The target was a DUF6572 domain-containing protein from Xanthomonadaceae. Its binding site lay mainly on helices, with neighbouring loops at the edge, and mixed hydrophobic side chains with charged ones.

Target sequence: MSEFDLDNKHPIPDLGVIDVNSVKKDAGAELHIVIATPLQADERSLERLIRKIEAYLGYIQSDEYSRQCGTPSASTTRIVVDIHPESDRMAFELLSRSRDWVTDNGATLVVAPLDLTPLQ

Starting binder, a 119-residue nanobody: QVQLVESGGGLVQAGGSLRLSCAASGYTSGIFSMGWYRQAPGKERELVAGIFVAVGFTYYADSVKGRFTISRDNAKNTVYLQMNSLKPEDTAVYYCAAKLTDDYGTQYWGQGTQVTVSS

Numbering ran sequentially along each chain, without an antibody scheme. All structures, and every verdict on whether a substitution helped binding, came from computation rather than measurement. Each candidate was made from the best design so far, called the template, and compared with it. All substitutions were in the nanobody.

The first candidate, Y59F in CDR2, was predicted to leave binding about the same. Tyr59 had packed against the target's Glu43 and hydrogen-bonded to it. Phenylalanine kept only the packing, which suggested that the hydroxyl added little. The starting design remained the template.

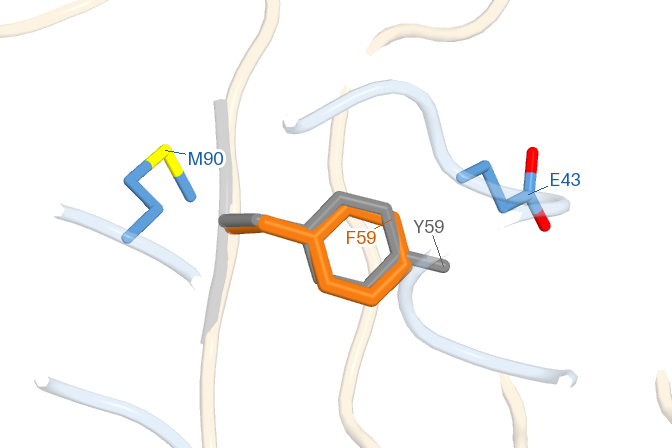
Y59F beside the target's Glu43 and Met90, with the old side chain gray, the new one orange and target residues blue. Dashes in these pictures mark polar contacts in a single prediction; some don't hold up in repeat predictions, and the text doesn't count them.

F32Y, in CDR1, was predicted to weaken binding greatly. Phe32 had rested on the target's Glu47, Ile50 and Arg51, but the tyrosine variant could not be docked reliably. The pocket may have had neither room nor a partner for a hydroxyl.

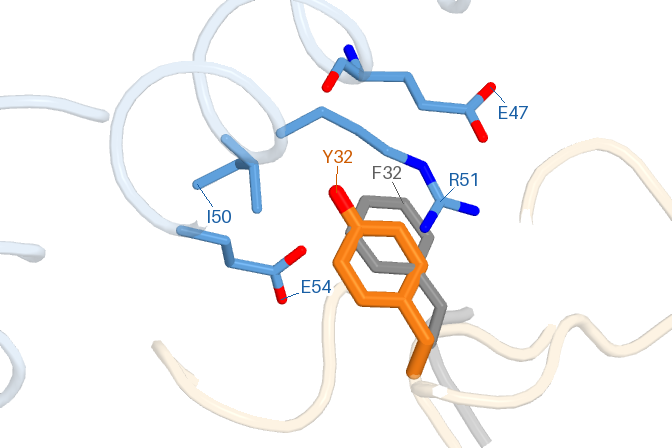
F32Y with target residues Glu47, Ile50, Arg51 and Glu54.

Pairing F52V in CDR2 with K99R in CDR3 also weakened predicted binding severely. Phe52 had covered the target's Leu46, Glu47 and Ile50, while Lys99 formed a salt bridge with that same glutamate. No dependable complex emerged, and the smaller valine could not be separated from the bulkier arginine as the cause.

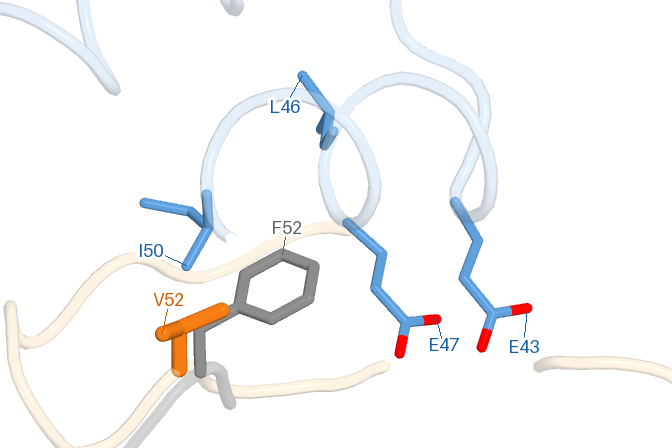
F52V near the target's Glu43, Leu46, Glu47 and Ile50.

Y104R, in CDR3, was predicted to strengthen binding. Tyr104 had lain against the target's Phe4, Leu15 and Arg51. Arginine gave up Leu15, kept the other contacts and formed a salt bridge with the target's Asp5. That pairing apparently outweighed having a positive charge close to Arg51. This candidate became the template.

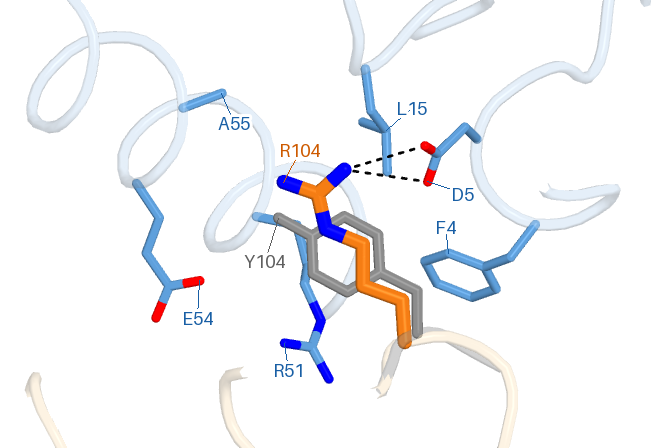
Y104R among the target's Phe4, Asp5, Leu15, Arg51 and Glu54.

Predicted binding weakened sharply with F32W plus V55D, and the binding mode became uncertain. In the new template, Phe32 also reached the target's Glu54, and Val55 in CDR2 packed on the target's Arg97, Ser98 and Trp101. Either a crowded tryptophan or a partly buried aspartate could have been responsible.

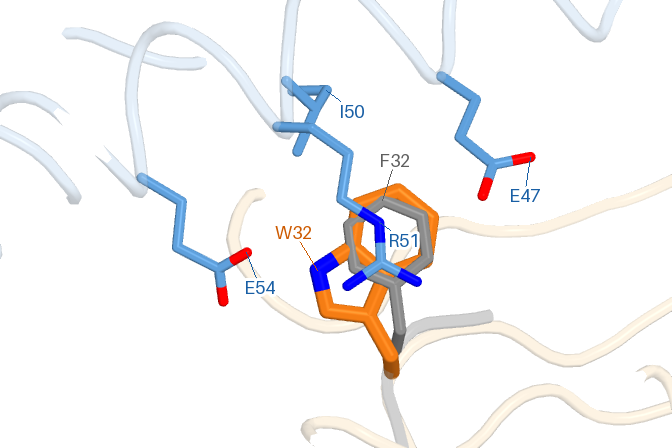
F32W against the target's Glu47, Ile50, Arg51 and Glu54.

The next candidate combined F52L and F57Y and was predicted to bind far more weakly. Phe57, in CDR2, had sat on the target's Met90, Glu93, Leu94 and Arg97. The pair removed the ring facing the target's Leu46 and Ile50 and added a hydroxyl to the ring at 57. Without a credible model, neither could be singled out.

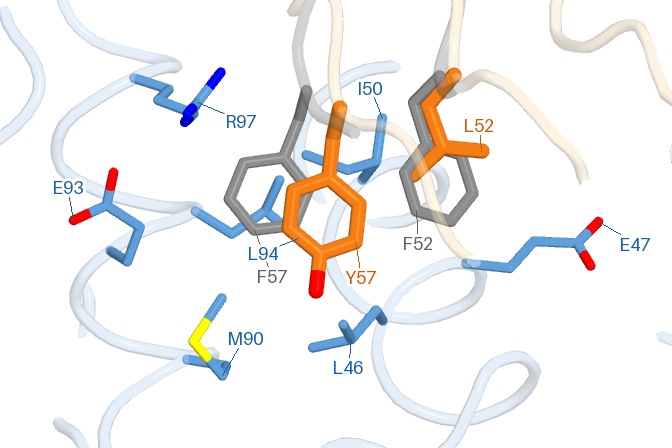
F57Y and F52L with the target's Leu46, Glu47, Ile50, Met90, Glu93, Leu94 and Arg97.

F52K with F57W likewise brought a large predicted loss and no settled placement. Lysine might in principle have reached the target's Glu47, but it also put a charge beside Leu46 and Ile50, where shedding water would be costly. The larger ring at 57 may have added strain.

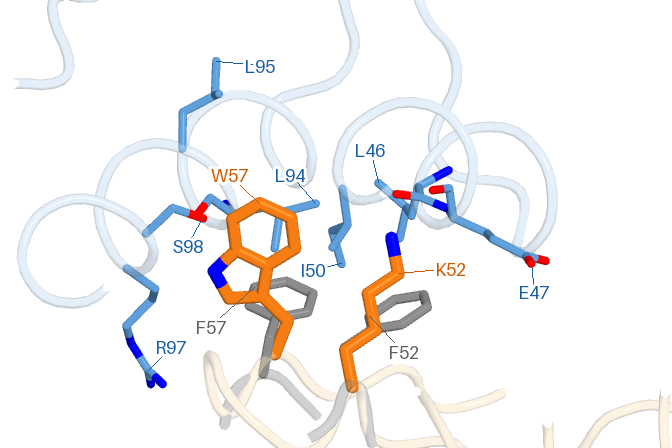
F57W and F52K laid onto the template's pose, near the target's Leu46, Glu47, Ile50, Leu94 and Arg97.

Together, F57W and K99I were predicted to weaken binding. Trp57 retained the contacts of Phe57, while Ile99 still touched the target's Glu47 but could form no salt bridge. Elsewhere, the binder's Phe32 and Phe52 lost the target's Glu54 and Glu47, respectively, Val55 gained the target's Ile50, and the binder's Lys65 approached the like-charged target Arg89. The missing salt bridge was one plausible cause among several.

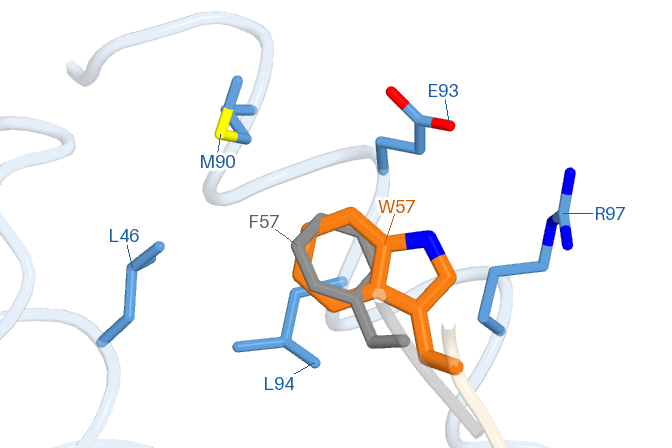
F57W beside the target's Met90, Glu93, Leu94 and Arg97.

For F52W with D103R, the prediction was much weaker binding. Trp52 kept the phenylalanine's contacts and extended to the target's Glu43. Position 103, in CDR3, made no lasting contact with either side chain. The contacts did not explain the loss, although ring size or the charge reversal could have mattered.

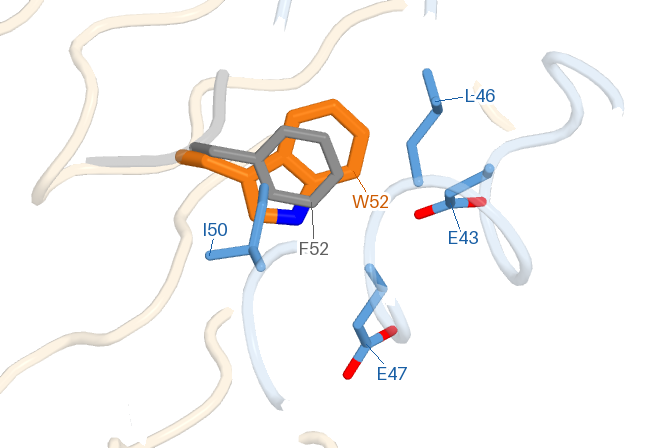
F52W with the target's Glu43, Leu46, Glu47 and Ile50.

F57L and T101Y together were predicted to weaken binding substantially. Leu57 touched the same residues as Phe57. In CDR3, Thr101 had made a backbone hydrogen bond to the target's Arg51, whereas Tyr101 lacked it and leaned on the target's Glu54. The binder's Phe32 lost Glu54 and its Ala54 left the target's Trp101, suggesting a wider disturbance.

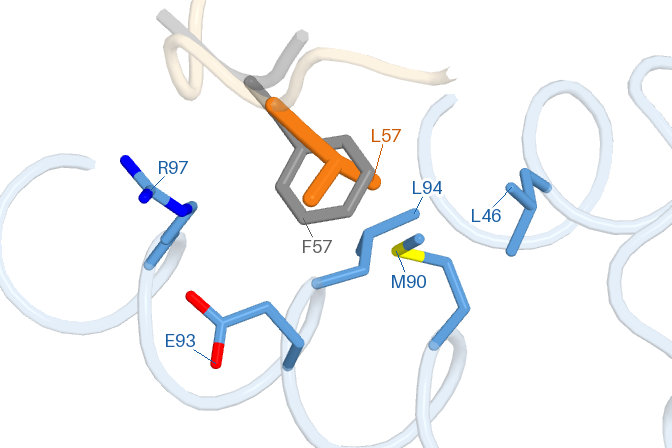
F57L near the target's Met90, Glu93, Leu94 and Arg97.

On its own, F52Y weakened binding in the prediction. Tyr52 preserved the packing on the target's Leu46, Glu47 and Ile50 and added a hydrogen bond to the backbone of Glu43. That bond may not have repaid the cost of burying a hydroxyl.

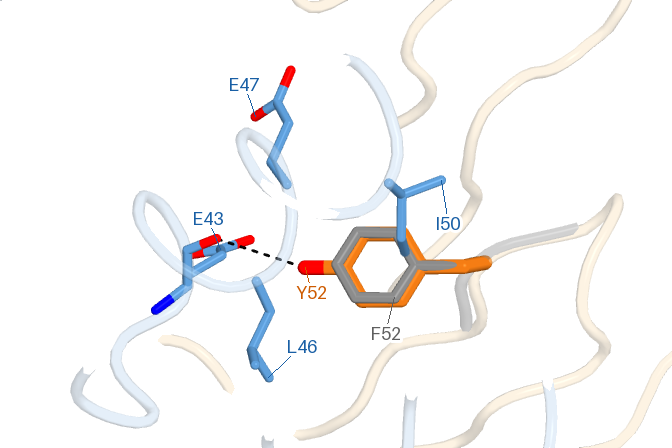
F52Y next to the target's Glu43, Leu46, Glu47 and Ile50.

Combining F32Y and F57Y was predicted to weaken binding heavily. The phenylalanines had packed around the target's Ile50 and Leu94, respectively, and with both replaced the complex could not be placed with confidence. F32Y had already done this alone, so the result said little about Tyr57.

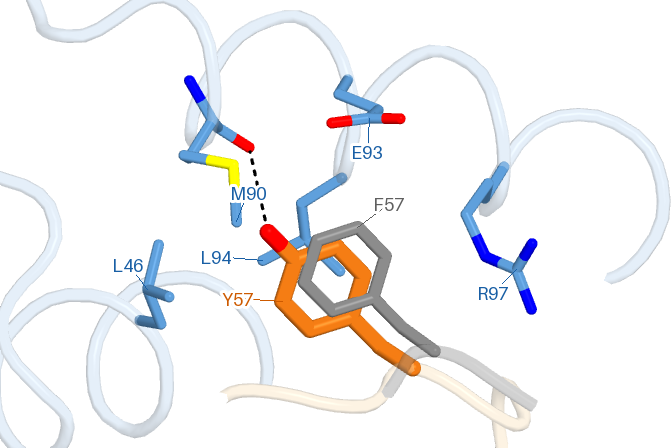
F57Y with the target's Met90, Glu93, Leu94 and Arg97.

A steep fall in predicted binding followed F52E with L100N, again without a trustworthy model. Glutamate brought a negative charge to the hydrophobic patch beside the target's Glu47, a likely mismatch. Leu100, in CDR3, had bonded to the target's Arg51 through its backbone, so any harm from asparagine may have come through loop shape.

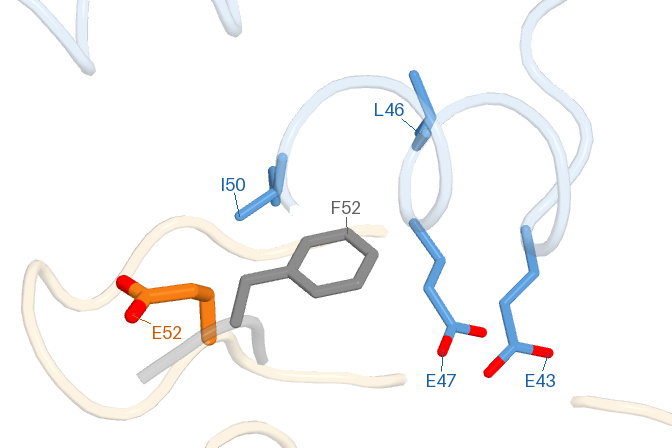
F52E laid onto the template's pose, beside the target's Glu43, Leu46, Glu47 and Ile50.

V55S plus L100I was predicted to weaken binding considerably. Ser55 kept the target's Ser98 but lost Arg97 and Trp101, and Ile100 only grazed the target's Arg51, without the backbone hydrogen bond. Reduced hydrophobic cover and a branched side chain that altered the loop were both possible causes.

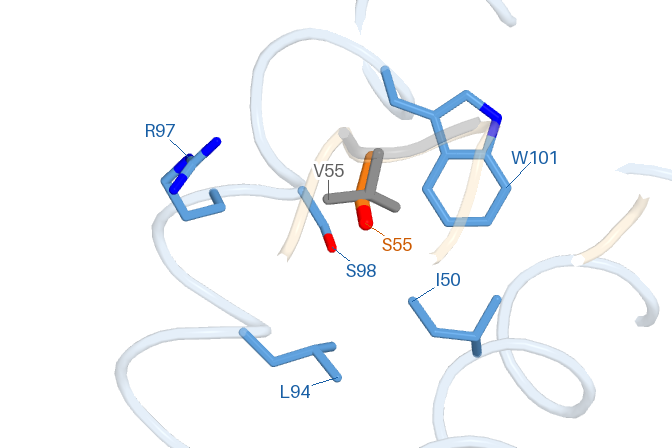
V55S among the target's Ile50, Leu94, Arg97, Ser98 and Trp101.

F52L with T101R strengthened predicted binding. Leu52 kept the target's Leu46 and Glu47 and traded Ile50 for Leu94, while the binder's Tyr59 gained Leu46. Arg101 retained the backbone bond to the target's Arg51 and added a salt bridge to Glu54. Either substitution could have contributed, but leucine was evidently acceptable at 52 in this setting. Both entered the template.

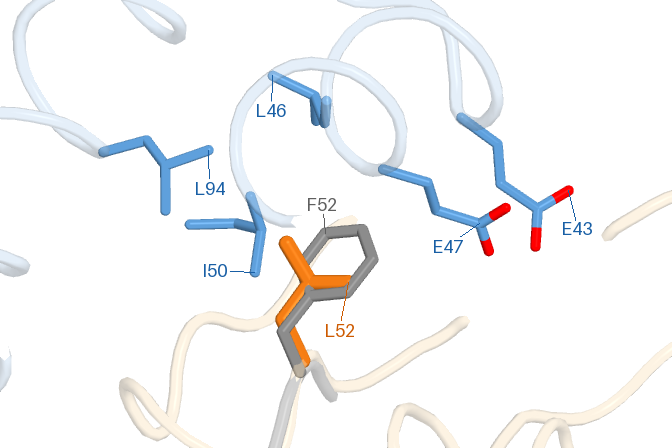
F52L with the target's Leu46, Glu47, Ile50 and Leu94.

F32A was predicted to weaken binding drastically, leaving no convincing complex. A methyl group could hardly replace a ring that had spanned the target's Glu47, Ile50, Arg51 and Glu54. Taken with the tyrosine result, this pointed to a pocket suited to phenylalanine in both size and polarity.

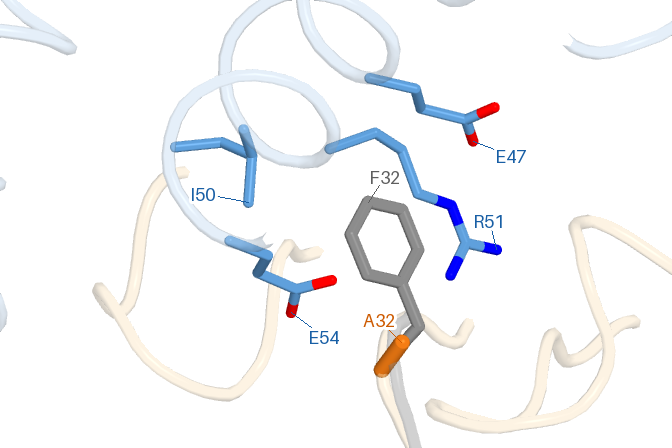
F32A laid onto the template's pose, facing the target's Glu47, Ile50, Arg51 and Glu54.

With F57L alone, predicted binding was much weaker and the nanobody's placement uncertain. The flat ring of Phe57 probably covered the target's Met90, Glu93, Leu94 and Arg97 better than leucine could. This substitution may therefore also have contributed to the earlier loss alongside T101Y.

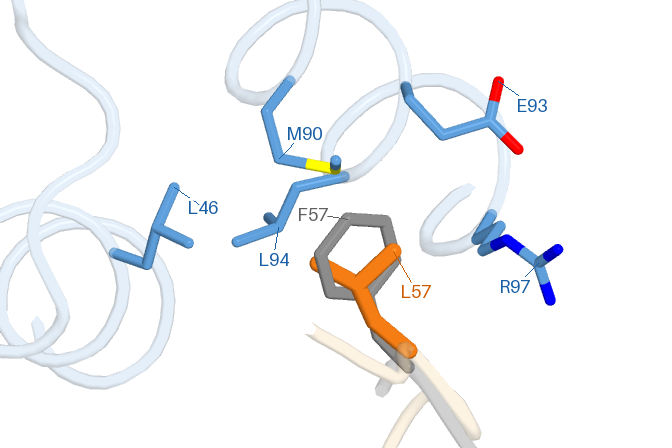
F57L against the target's Met90, Glu93, Leu94 and Arg97.

V55P and Q107S together were predicted to strengthen binding. Val55 had by then been packing on the target's Leu94, Arg97, Ser98 and Trp101. Proline exchanged Arg97 for Ile50 and may have stiffened CDR2. Position 107, in CDR3, had no persistent contact before or after, so proline seemed the likelier contributor, though it was never tested alone. Both were carried forward.

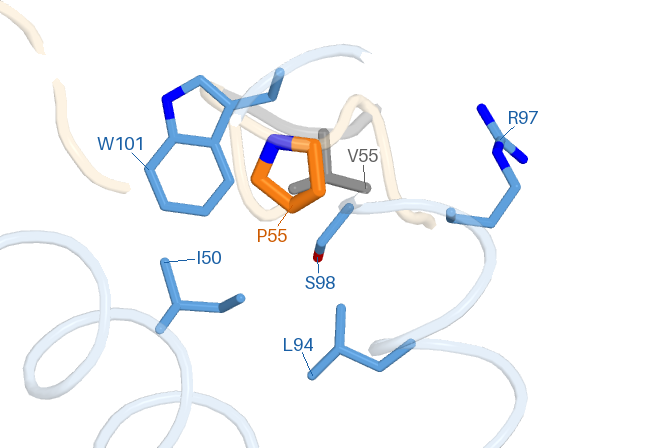
V55P among the target's Ile50, Leu94, Arg97, Ser98 and Trp101.

L52F with P55L was predicted to weaken binding markedly. Phe52 returned to the target's Ile50 and left Leu94, while Leu55 touched the same residues as proline. The binder's Leu47 and Ala54 lost the target's Glu43 and Trp101, respectively, and its Arg104 moved near the target's Arg51. The larger side chains, or a looser loop, may have shifted the fit. The template was kept.

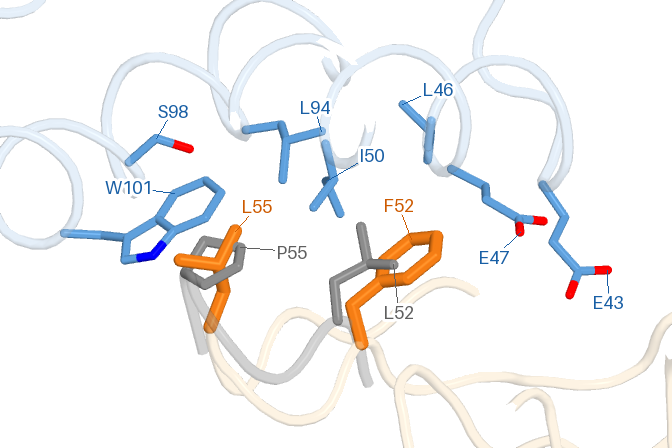
P55L and L52F with the target's Leu46, Glu47, Ile50, Leu94, Ser98 and Trp101.

The best design thus carried F52L, V55P, T101R, Y104R and Q107S. It had a confidently modelled interface and was predicted to bind far more strongly than the starting nanobody.

Final sequence: QVQLVESGGGLVQAGGSLRLSCAASGYTSGIFSMGWYRQAPGKERELVAGILVAPGFTYYADSVKGRFTISRDNAKNTVYLQMNSLKPEDTAVYYCAAKLRDDRGTSYWGQGTQVTVSS

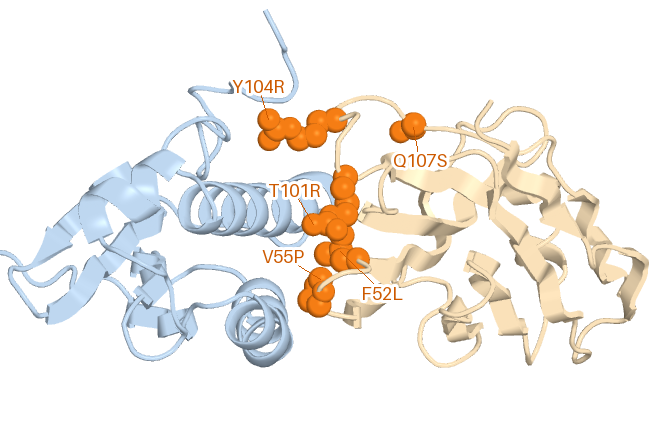
The final complex, with the target pale blue, the binder pale orange and side chains differing from the start as orange spheres.

The predictions favored a closely fitted hydrophobic core. Phenylalanine was preferred at binder position 32, over the target's Ile50 and Arg51, and at 57, over its Met90 and Leu94. Between them, the best design used compact nonpolar residues: Leu52 against the target's Leu46 and Leu94, and Pro55 against its Ile50, Leu94 and Trp101.

Around this core, the favored design matched positive side chains to target acids, pairing Lys99 with Glu47, Arg101 with Glu54 and Arg104 with Asp5. Only the gain from Arg104 was isolated. Backbone hydrogen bonds ran from binder positions 100 and 101 to the target's Arg51, and from Gly56 to its Arg97. The binder's Tyr37, Leu47 and Tyr59 surrounded the target's Glu43, where the hydroxyl at 59 appeared dispensable.

The predictions argued most directly against shrinking Phe32 or Phe57 and against adding a hydroxyl at 32 or 52. With less certainty, because the substitutions came in pairs, they disfavored tryptophan in the core, charged or polar residues at 52 and 55, and changes that cost CDR3 its salt bridge to the target's Glu47 or its backbone bonds to Arg51.